# Reshaping a nanobody against ribosomal RNA large subunit methyltransferase H

The target is ribosomal RNA large subunit methyltransferase H from Actinomycetota, possibly a single domain of it: MSKKSRPLCDHYVSLLRPYANIDIREIDGAPPSEGVEQAVIREGAAILRRIRPGALVVALDRTGREFHSVEFSLFLAEQKLHGVSDFQFILGGAFGLDARVLAAANLVWSLSLLTFPHQLARVIVLEQLYRAIRIERGEPYHY

The starting nanobody (VHH), numbered sequentially along the chain like the target: DVQLVESGGGLVQPGGSLRLSCAASESISSFSNMAWYRQGPGEQRELVAVILPRDKTKYADSVKGRFTISRDNAKNMVYLLMSNLRPEDTAVYYCNRNGQGPWGQGTQVTVSS

In silico complex, binder last:
Amino acid sequence: MSKKSRPLCDHYVSLLRPYANIDIREIDGAPPSEGVEQAVIREGAAILRRIRPGALVVALDRTGREFHSVEFSLFLAEQKLHGVSDFQFILGGAFGLDARVLAAANLVWSLSLLTFPHQLARVIVLEQLYRAIRIERGEPYHY
Amino acid sequence: DVQLVESGGGLVQPGGSLRLSCAASESISSFSNMAWYRQGPGEQRELVAVILPRDKTKYADSVKGRFTISRDNAKNMVYLLMSNLRPEDTAVYYCNRNGQGPWGQGTQVTVSS
Repeated sequence: MSKKSRPLCDHYVSLLRPYANIDIREIDGAPPSEGVEQAVIREGAAILRRIRPGALVVALDRTGREFHSVEFSLFLAEQKLHGVSDFQFILGGAFGLDARVLAAANLVWSLSLLTFPHQLARVIVLEQLYRAIRIERGEPYHY
Repeated sequence: DVQLVESGGGLVQPGGSLRLSCAASESISSFSNMAWYRQGPGEQRELVAVILPRDKTKYADSVKGRFTISRDNAKNMVYLLMSNLRPEDTAVYYCNRNGQGPWGQGTQVTVSS
């Protein structure tokens, strides 16, 4: 994990640890010289092989559903009430996710119409998970 | 669990059209993704089209410009309108929510002159 954002990721992973087991996996992409389309196809295949049966798969894409923070918290809580104990969040690179990955997801989630580097998007996802937990438990963090 | 039943397949000549339907046993939200896949003889199952939140759509390159995915949430239906059909489109077509089983029976589309 080569990250200028790594201290922030570690911070939110640490905050999440009392509530969840967090496992972050990175998929090495093909060299940029192989072309964008080939890289997206290879990354998509690698992701599909790592989707766990029974997990709720959330793919990040700008075409996805947007949430207010309270809505996102309620969504996660409802899934847990229906027996979901394993969530997989999938972030793509600058060129987005393969259509096959988007089709395999239970939810396609848009953080914003803006484009973010995937390292920053990871920090945002972790922070939003922590915020959703604080909202669910009625603990001070969210206004 | 959502039950998904595919229908609308059949035998059609090259250049013809068909509309496939997928009936869902539970409400399909406009914020859910739904997809059509197909599996030809001796082939792996492949994605054909996906409909995403706010009805954004994506297609396999082989069907772009010829196929249209849509849905009607009031009727719990997902559709695949296939036009300008080619023999290469011959396959069993499946509707699925996340690309992972269980898969339904599918609906056979055969394009032959």

All structures and binding outcomes here are computed, and none was measured.

## 1. Asn98→Ala

The first design replaces Asn98 in the nanobody's CDR3 with alanine, and predicted affinity falls sharply. In the parent, the best design so far, Asn98 only grazes target residues Ala103 to Asn106. The variant has no reliable modelled pose, and such light contacts do not explain so large a loss. The starting sequence remains the parent.

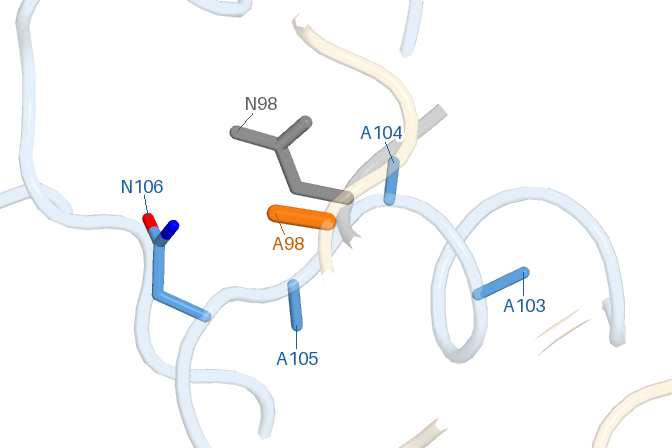
Asn98→Ala beside target Ala103 to Asn106, with the old side chain in gray, the new one in orange and target residues in blue. Each close-up shows one of several predicted models, with close polar atoms joined by dashes; only those that persist from model to model count as bonds in the text.

## 2. Asn98→Ile

With isoleucine at the same position, the design is a much poorer predicted binder and is dropped. No dependable pose emerges. Adding hydrophobic bulk does no better than trimming the side chain, which suggests that asparagine's polarity or backbone preferences may suit this version of CDR3.

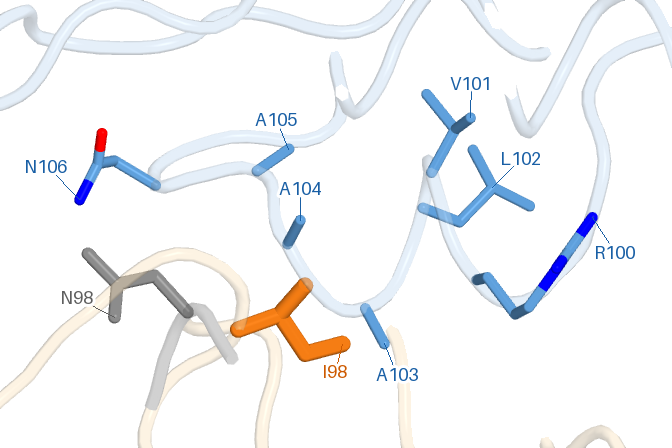
Asn98→Ile, overlaid on the parent's pose, with target Arg100 to Asn106.

## 3. Leu52→Ser + Pro53→Thr + Lys58→Phe + Asn98→Leu

Three CDR2 replacements come with another at position 98, and predicted affinity falls steeply. In the parent, Leu52 rests on target Leu102, Pro53 on target Gly64 and Arg65, and Lys58 on target Ala99 and Leu102. The set exchanges two nonpolar side chains for small polar ones and removes a charge. The model cannot place the variant with confidence, and no single replacement can be blamed. The parent stays.

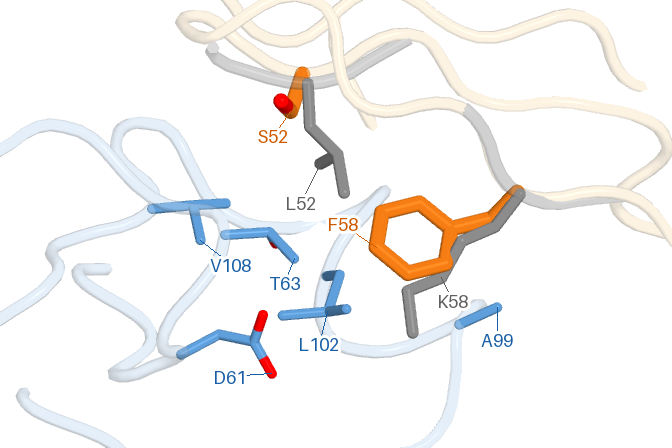
Lys58→Phe and Leu52→Ser, overlaid on the parent's pose, near target Thr63, Ala99, Leu102 and Val108.

## 4. Phe31→Leu + Leu52→Phe + Pro53→Lys + Asn98→Arg

This design, which alters all three CDRs, is a far poorer predicted binder and is discarded. The parent's Phe31, in CDR1, lies against target Arg65, as does Pro53. A lysine at 53 could bring like charges together, while the larger residues at 52 and 98 might crowd the interface. With no trustworthy pose and everything changed at once, these remain guesses.

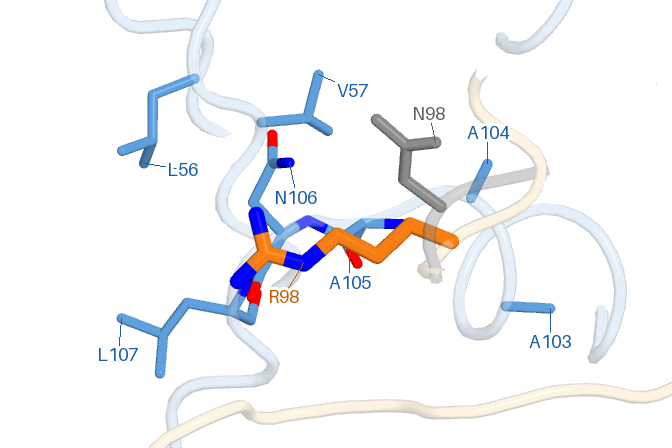
Asn98→Arg, overlaid on the parent's pose, with target Val57 and Ala103 to Leu107.

## 5. Phe31→Val

Predicted affinity falls when valine replaces Phe31, so the parent is kept. The phenyl ring covered target Arg65, whose long side chain offers a surface for packing. Valine is short and branches close to the backbone, so it may fail to reach that surface, although the variant's pose is too uncertain to tell.

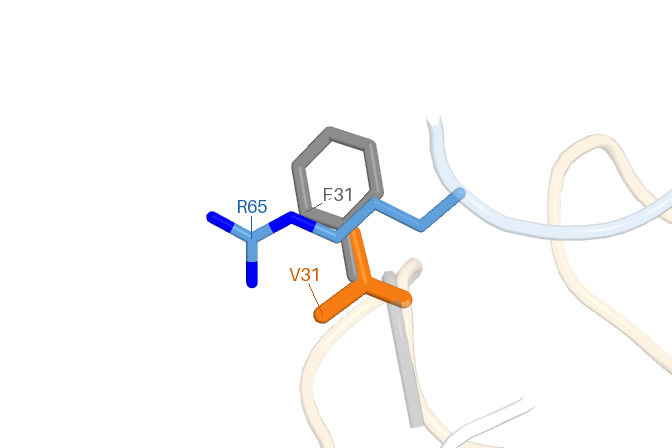
Phe31→Val next to target Arg65.

## 6. Pro53→Ser

Serine at CDR2 position 53 makes a poorer predicted binder, and the replacement is not kept. Proline sits against the target loop at Gly64 and Arg65 and also restricts the nanobody's own backbone. The serine variant has no well-defined pose. Losing either the nonpolar ring or its stiffness could account for the decline.

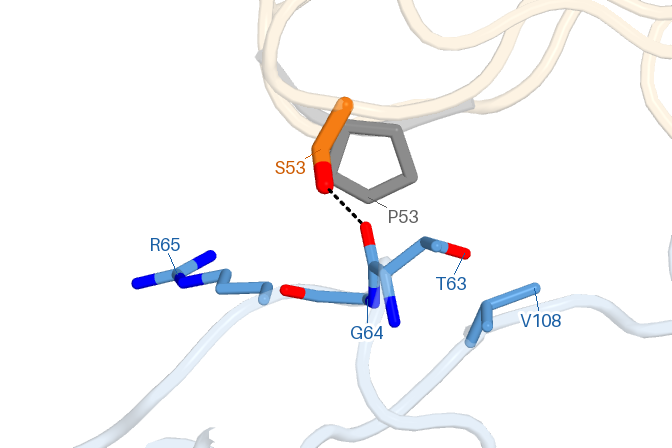
Pro53→Ser with target Thr63, Gly64, Arg65 and Val108.

## 7. Gln100→Arg

Arginine replaces Gln100 in CDR3, and predicted affinity rises. The glutamine had no lasting contact with the target. The arginine hydrogen-bonds to the backbone of target Ala104 and to Asn106, where a helix gives way to a loop. Elsewhere, nanobody Arg54 gains a hydrogen bond to the backbone of target Thr63.

The end of a helix tends to expose carbonyl oxygens, which probably suit a long, positively charged hydrogen-bond donor. This design becomes the parent.

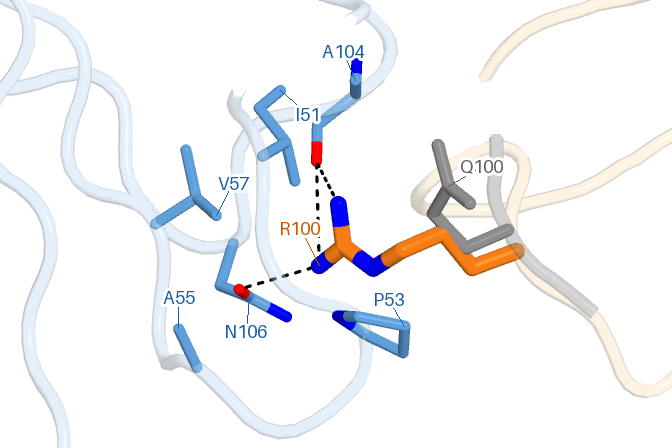
Gln100→Arg with target Ala104 and Asn106, and nearby Ile51, Pro53, Ala55 and Val57.

## 8. Phe31→Asn + Asn33→Ile + Val50→Ile + Lys58→Leu

These replacements in CDR1 and CDR2 give a much poorer predicted binder, and none is carried forward. The parent's Asn33 hydrogen-bonds to the backbone of target Leu102 and Ala105, which an isoleucine side chain cannot do. The set also changes the nanobody residues covering target Arg65, Ala103, Ala99 and Leu102. No reliable pose is found, and the contributions cannot be separated.

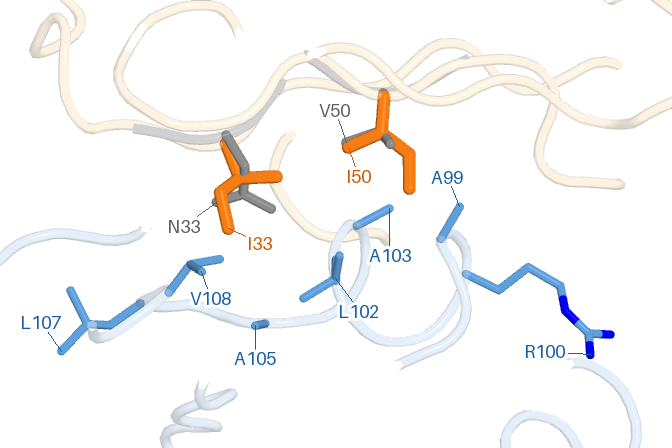
Asn33→Ile and Val50→Ile, overlaid on the parent's pose, with target Leu102, Ala103, Ala105 and Val108.

## 9. Asn33→Leu

Leucine alone at CDR1 position 33 causes a large fall in predicted affinity, and the parent stands. Leucine resembles asparagine in outline but cannot make its side-chain hydrogen bonds to the backbone of target Leu102 and Ala105. The model settles on no clear pose. A plausible reading is that leucine gives up those bonds without fitting well enough to make up for them.

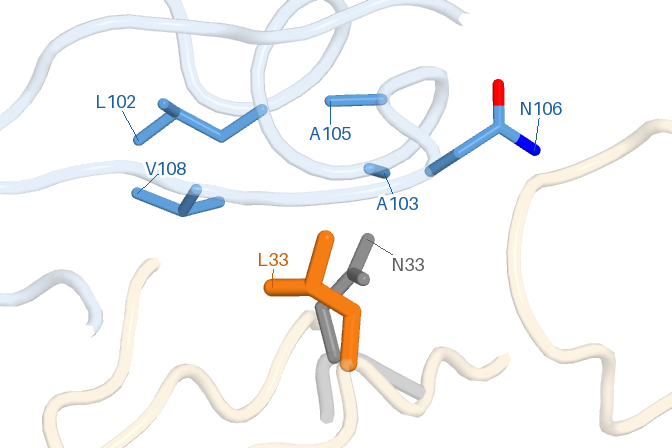
Asn33→Leu among target Leu102, Ala103, Ala105, Asn106 and Val108.

## 10. Phe31→Tyr

Replacing Phe31 with tyrosine leaves predicted affinity about the same. The new ring lies on target Arg65 just as the old one did, and the added hydroxyl picks up no evident partner. The parent keeps its phenylalanine.

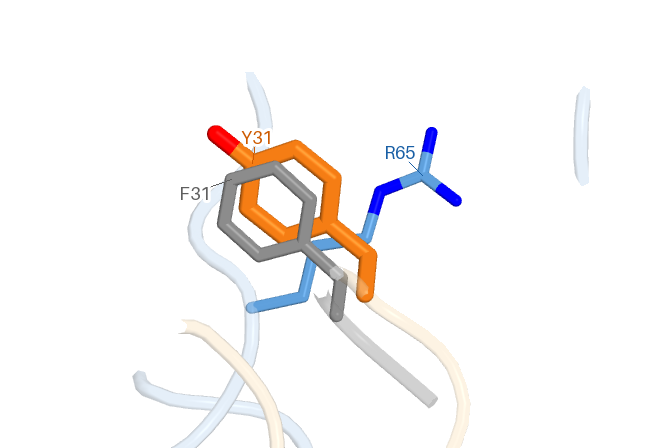
Phe31→Tyr beside target Arg65.

## 11. Phe31→Leu

With leucine at 31, the design is neither a better nor a poorer predicted binder, and the parent is unchanged. Leucine also rests against target Arg65, so an aromatic ring appears unnecessary. The shorter valine fared worse, although in an earlier parent, which suggests that reach matters more here.

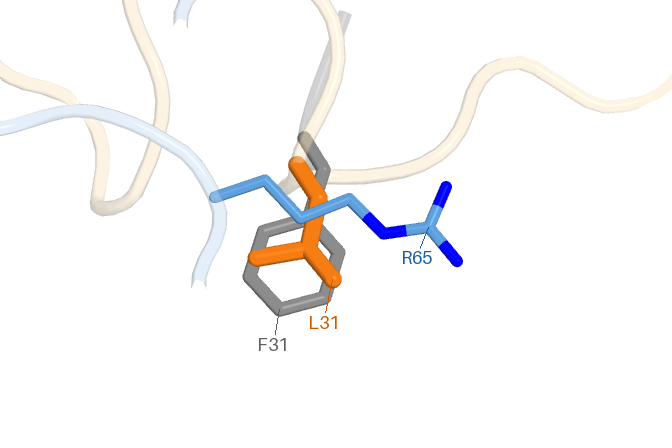
Phe31→Leu beside target Arg65.

## 12. Arg54→Thr

Predicted affinity drops steeply when threonine takes the place of Arg54 in CDR2. The parent's arginine hydrogen-bonds to the backbone of target Arg62, Thr63 and Gly64 and leans on Thr63. Its guanidinium group can serve several backbone oxygens at once, whereas threonine is short and neutral. The variant cannot be placed reliably, probably because this hold on the loop is lost. Arg54 stays.

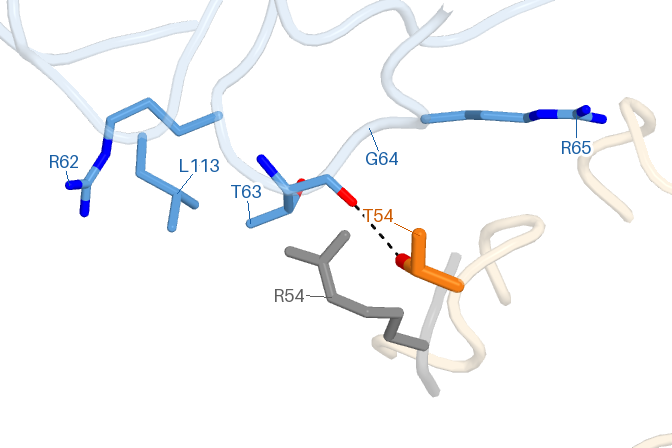
Arg54→Thr along the target loop from Arg62 to Arg65.

## 13. Leu52→Tyr

Tyrosine at CDR2 position 52 yields a far poorer predicted binder and is rejected. Leu52 meets target Leu102 in a simple hydrophobic contact. A large, rigid ring with a polar tip may not fit the same space, though there is no dependable pose to confirm it. Serine and phenylalanine here also appeared in poorer designs, but only alongside other replacements.

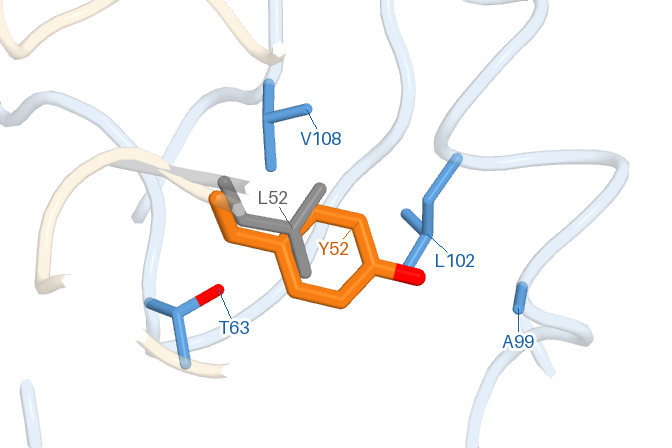
Leu52→Tyr with target Thr63, Ala99, Leu102 and Val108.

## 14. Lys56→Pro

Proline replaces Lys56 in CDR2, and predicted affinity falls. The lysine lay against target Thr63, while proline makes no persistent contact. Nanobody Arg54 also rearranges, trading its earlier hydrogen bonds to the backbone of target Arg62 and Thr63 for a backbone-to-backbone bond with Thr63 and a salt bridge with target Glu66. Nanobody Asn33 newly touches target Val108.

Proline may be distorting CDR2, and the new contacts apparently do not compensate. The parent is retained.

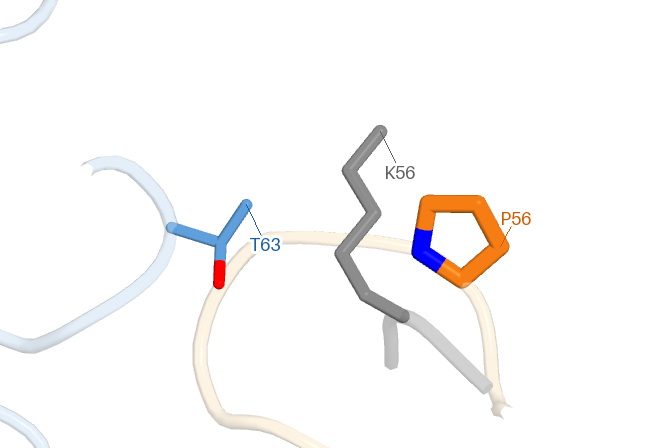
Lys56→Pro near target Thr63.

## 15. Asn33→Arg + Leu52→Phe + Pro53→Gln + Arg100→Val

Predicted affinity falls a long way with this combination, which is set aside. Valine cannot make nanobody Arg100's side-chain hydrogen bonds around target Ala104 and Asn106. Larger residues also take over from Asn33, which bonded to the target backbone, and from Leu52 and Pro53, which covered target Leu102 and Gly64. The pose is unresolved, and any of these changes could contribute.

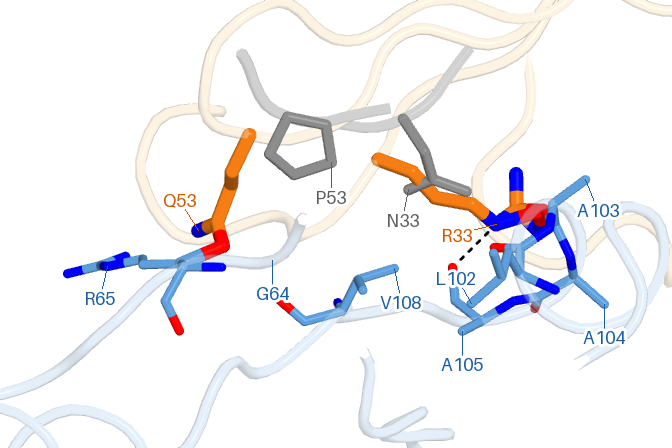
Asn33→Arg and Pro53→Gln with target Gly64, Arg65, Leu102 to Ala105 and Val108.

## 16. Lys56→Ser

Serine at position 56 makes a better predicted binder. It touches target Thr63 as lysine did, while nanobody Arg54 loses its hydrogen bond to the Thr63 backbone, so the contacts do not explain the gain. Perhaps removing a long, charged side chain helps near the target's arginine-bearing loop, provided the backbone is not constrained as it is by proline. This design, carrying Arg100 and Ser56, is the new parent.

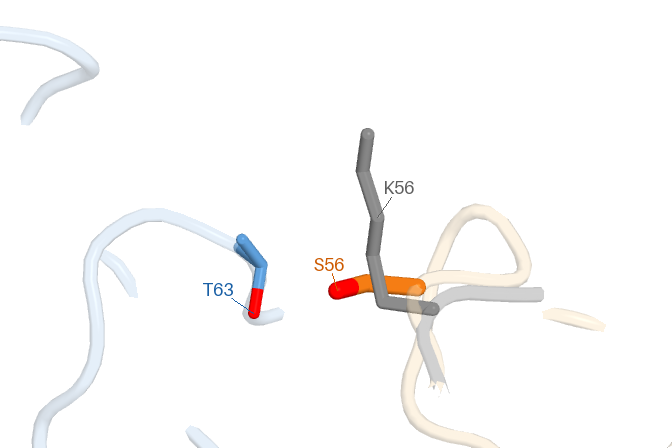
Lys56→Ser near target Thr63.

## 17. Phe31→Tyr + Asn33→Pro + Asn98→Ala + Gly99→Asn

With these replacements in CDR1 and CDR3, predicted affinity rises, and all are kept. Tyr31 still covers target Arg65, now also touches Gly64, and forms a backbone-to-backbone hydrogen bond with Val108 in a target strand. Pro33 gives up asparagine's hydrogen bonds and instead nestles against target Leu102, Ala105 and Val108. Between them, nanobody Ser32 gains a hydrogen bond to the backbone of target Asn106.

In CDR3, Ala98 bonds backbone to backbone with target Ala103, which Asn98 only brushed. Asn99 rests on target Ala104, whereas Gly99 merely skimmed Ala103. In CDR2, Pro53 now meets target Thr63, and Arg54 regains its bond to the Thr63 backbone while losing the one to Arg62.

No replacement can take the credit alone. In earlier parents, Tyr31 by itself was neutral and Ala98 was strongly unfavorable. The loops may be settling together into a shape that pairs better with the target backbone, which shows how much a replacement can depend on its surroundings.

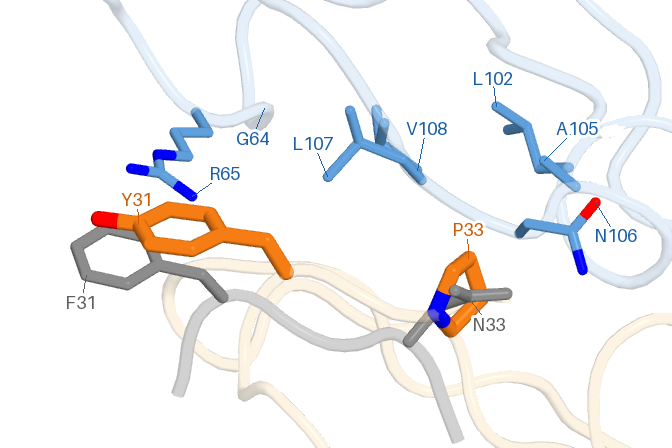
Asn33→Pro and Phe31→Tyr with target Gly64, Arg65, Leu102 and Ala105 to Val108.

## What this target asks of a binder

The best design overall is that of step 17: DVQLVESGGGLVQPGGSLRLSCAASESISSYSPMAWYRQGPGEQRELVAVILPRDSTKYADSVKGRFTISRDNAKNMVYLLMSNLRPEDTAVYYCNRANRGPWGQGTQVTVSS

It carries Phe31→Tyr + Asn33→Pro + Lys56→Ser + Asn98→Ala + Gly99→Asn + Gln100→Arg. It is a far better predicted binder than the starting nanobody, although confidence in its modelled interface is only moderate.

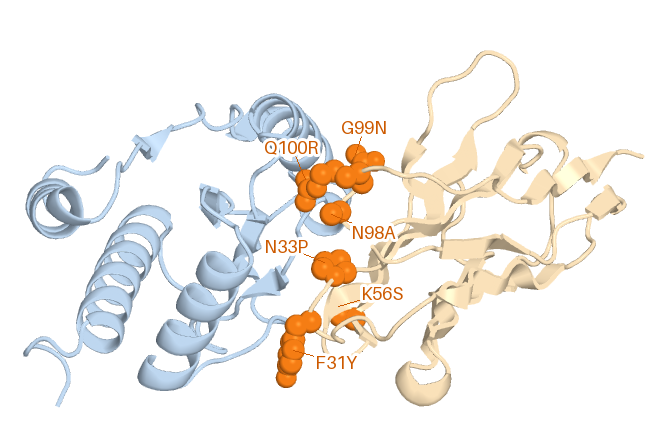
The final complex, with the target in pale blue, the nanobody in pale orange and side chains that differ from the start as orange spheres.

The predictions favor close packing on the target helix around Ala99, Leu102 and Ala103, supplied by nanobody Leu47, Val50, Leu52 and Lys58. Of these, only Leu52 was varied alone. On either side, they favor arginines that can reach target backbone: nanobody Arg54 at the Thr63–Gly64 loop, and Arg100 at Ala104, with a further bond to Asn106.

In the nanobody, position 31 appears to need enough length to cover target Arg65, position 53 favors proline, and position 56 favors serine over lysine or proline. Position 33 works as a hydrogen-bonding asparagine or as a compact proline. The proline is supported only as a set with Tyr31, Ala98 and Asn99.

The predictions argue against shortening Arg54, placing tyrosine at 52 or leucine at 33, and swapping Asn98 for alanine or isoleucine in isolation. Nanobody Asp61 also sits close to the like-charged target Glu37, a possible liability that remains untested.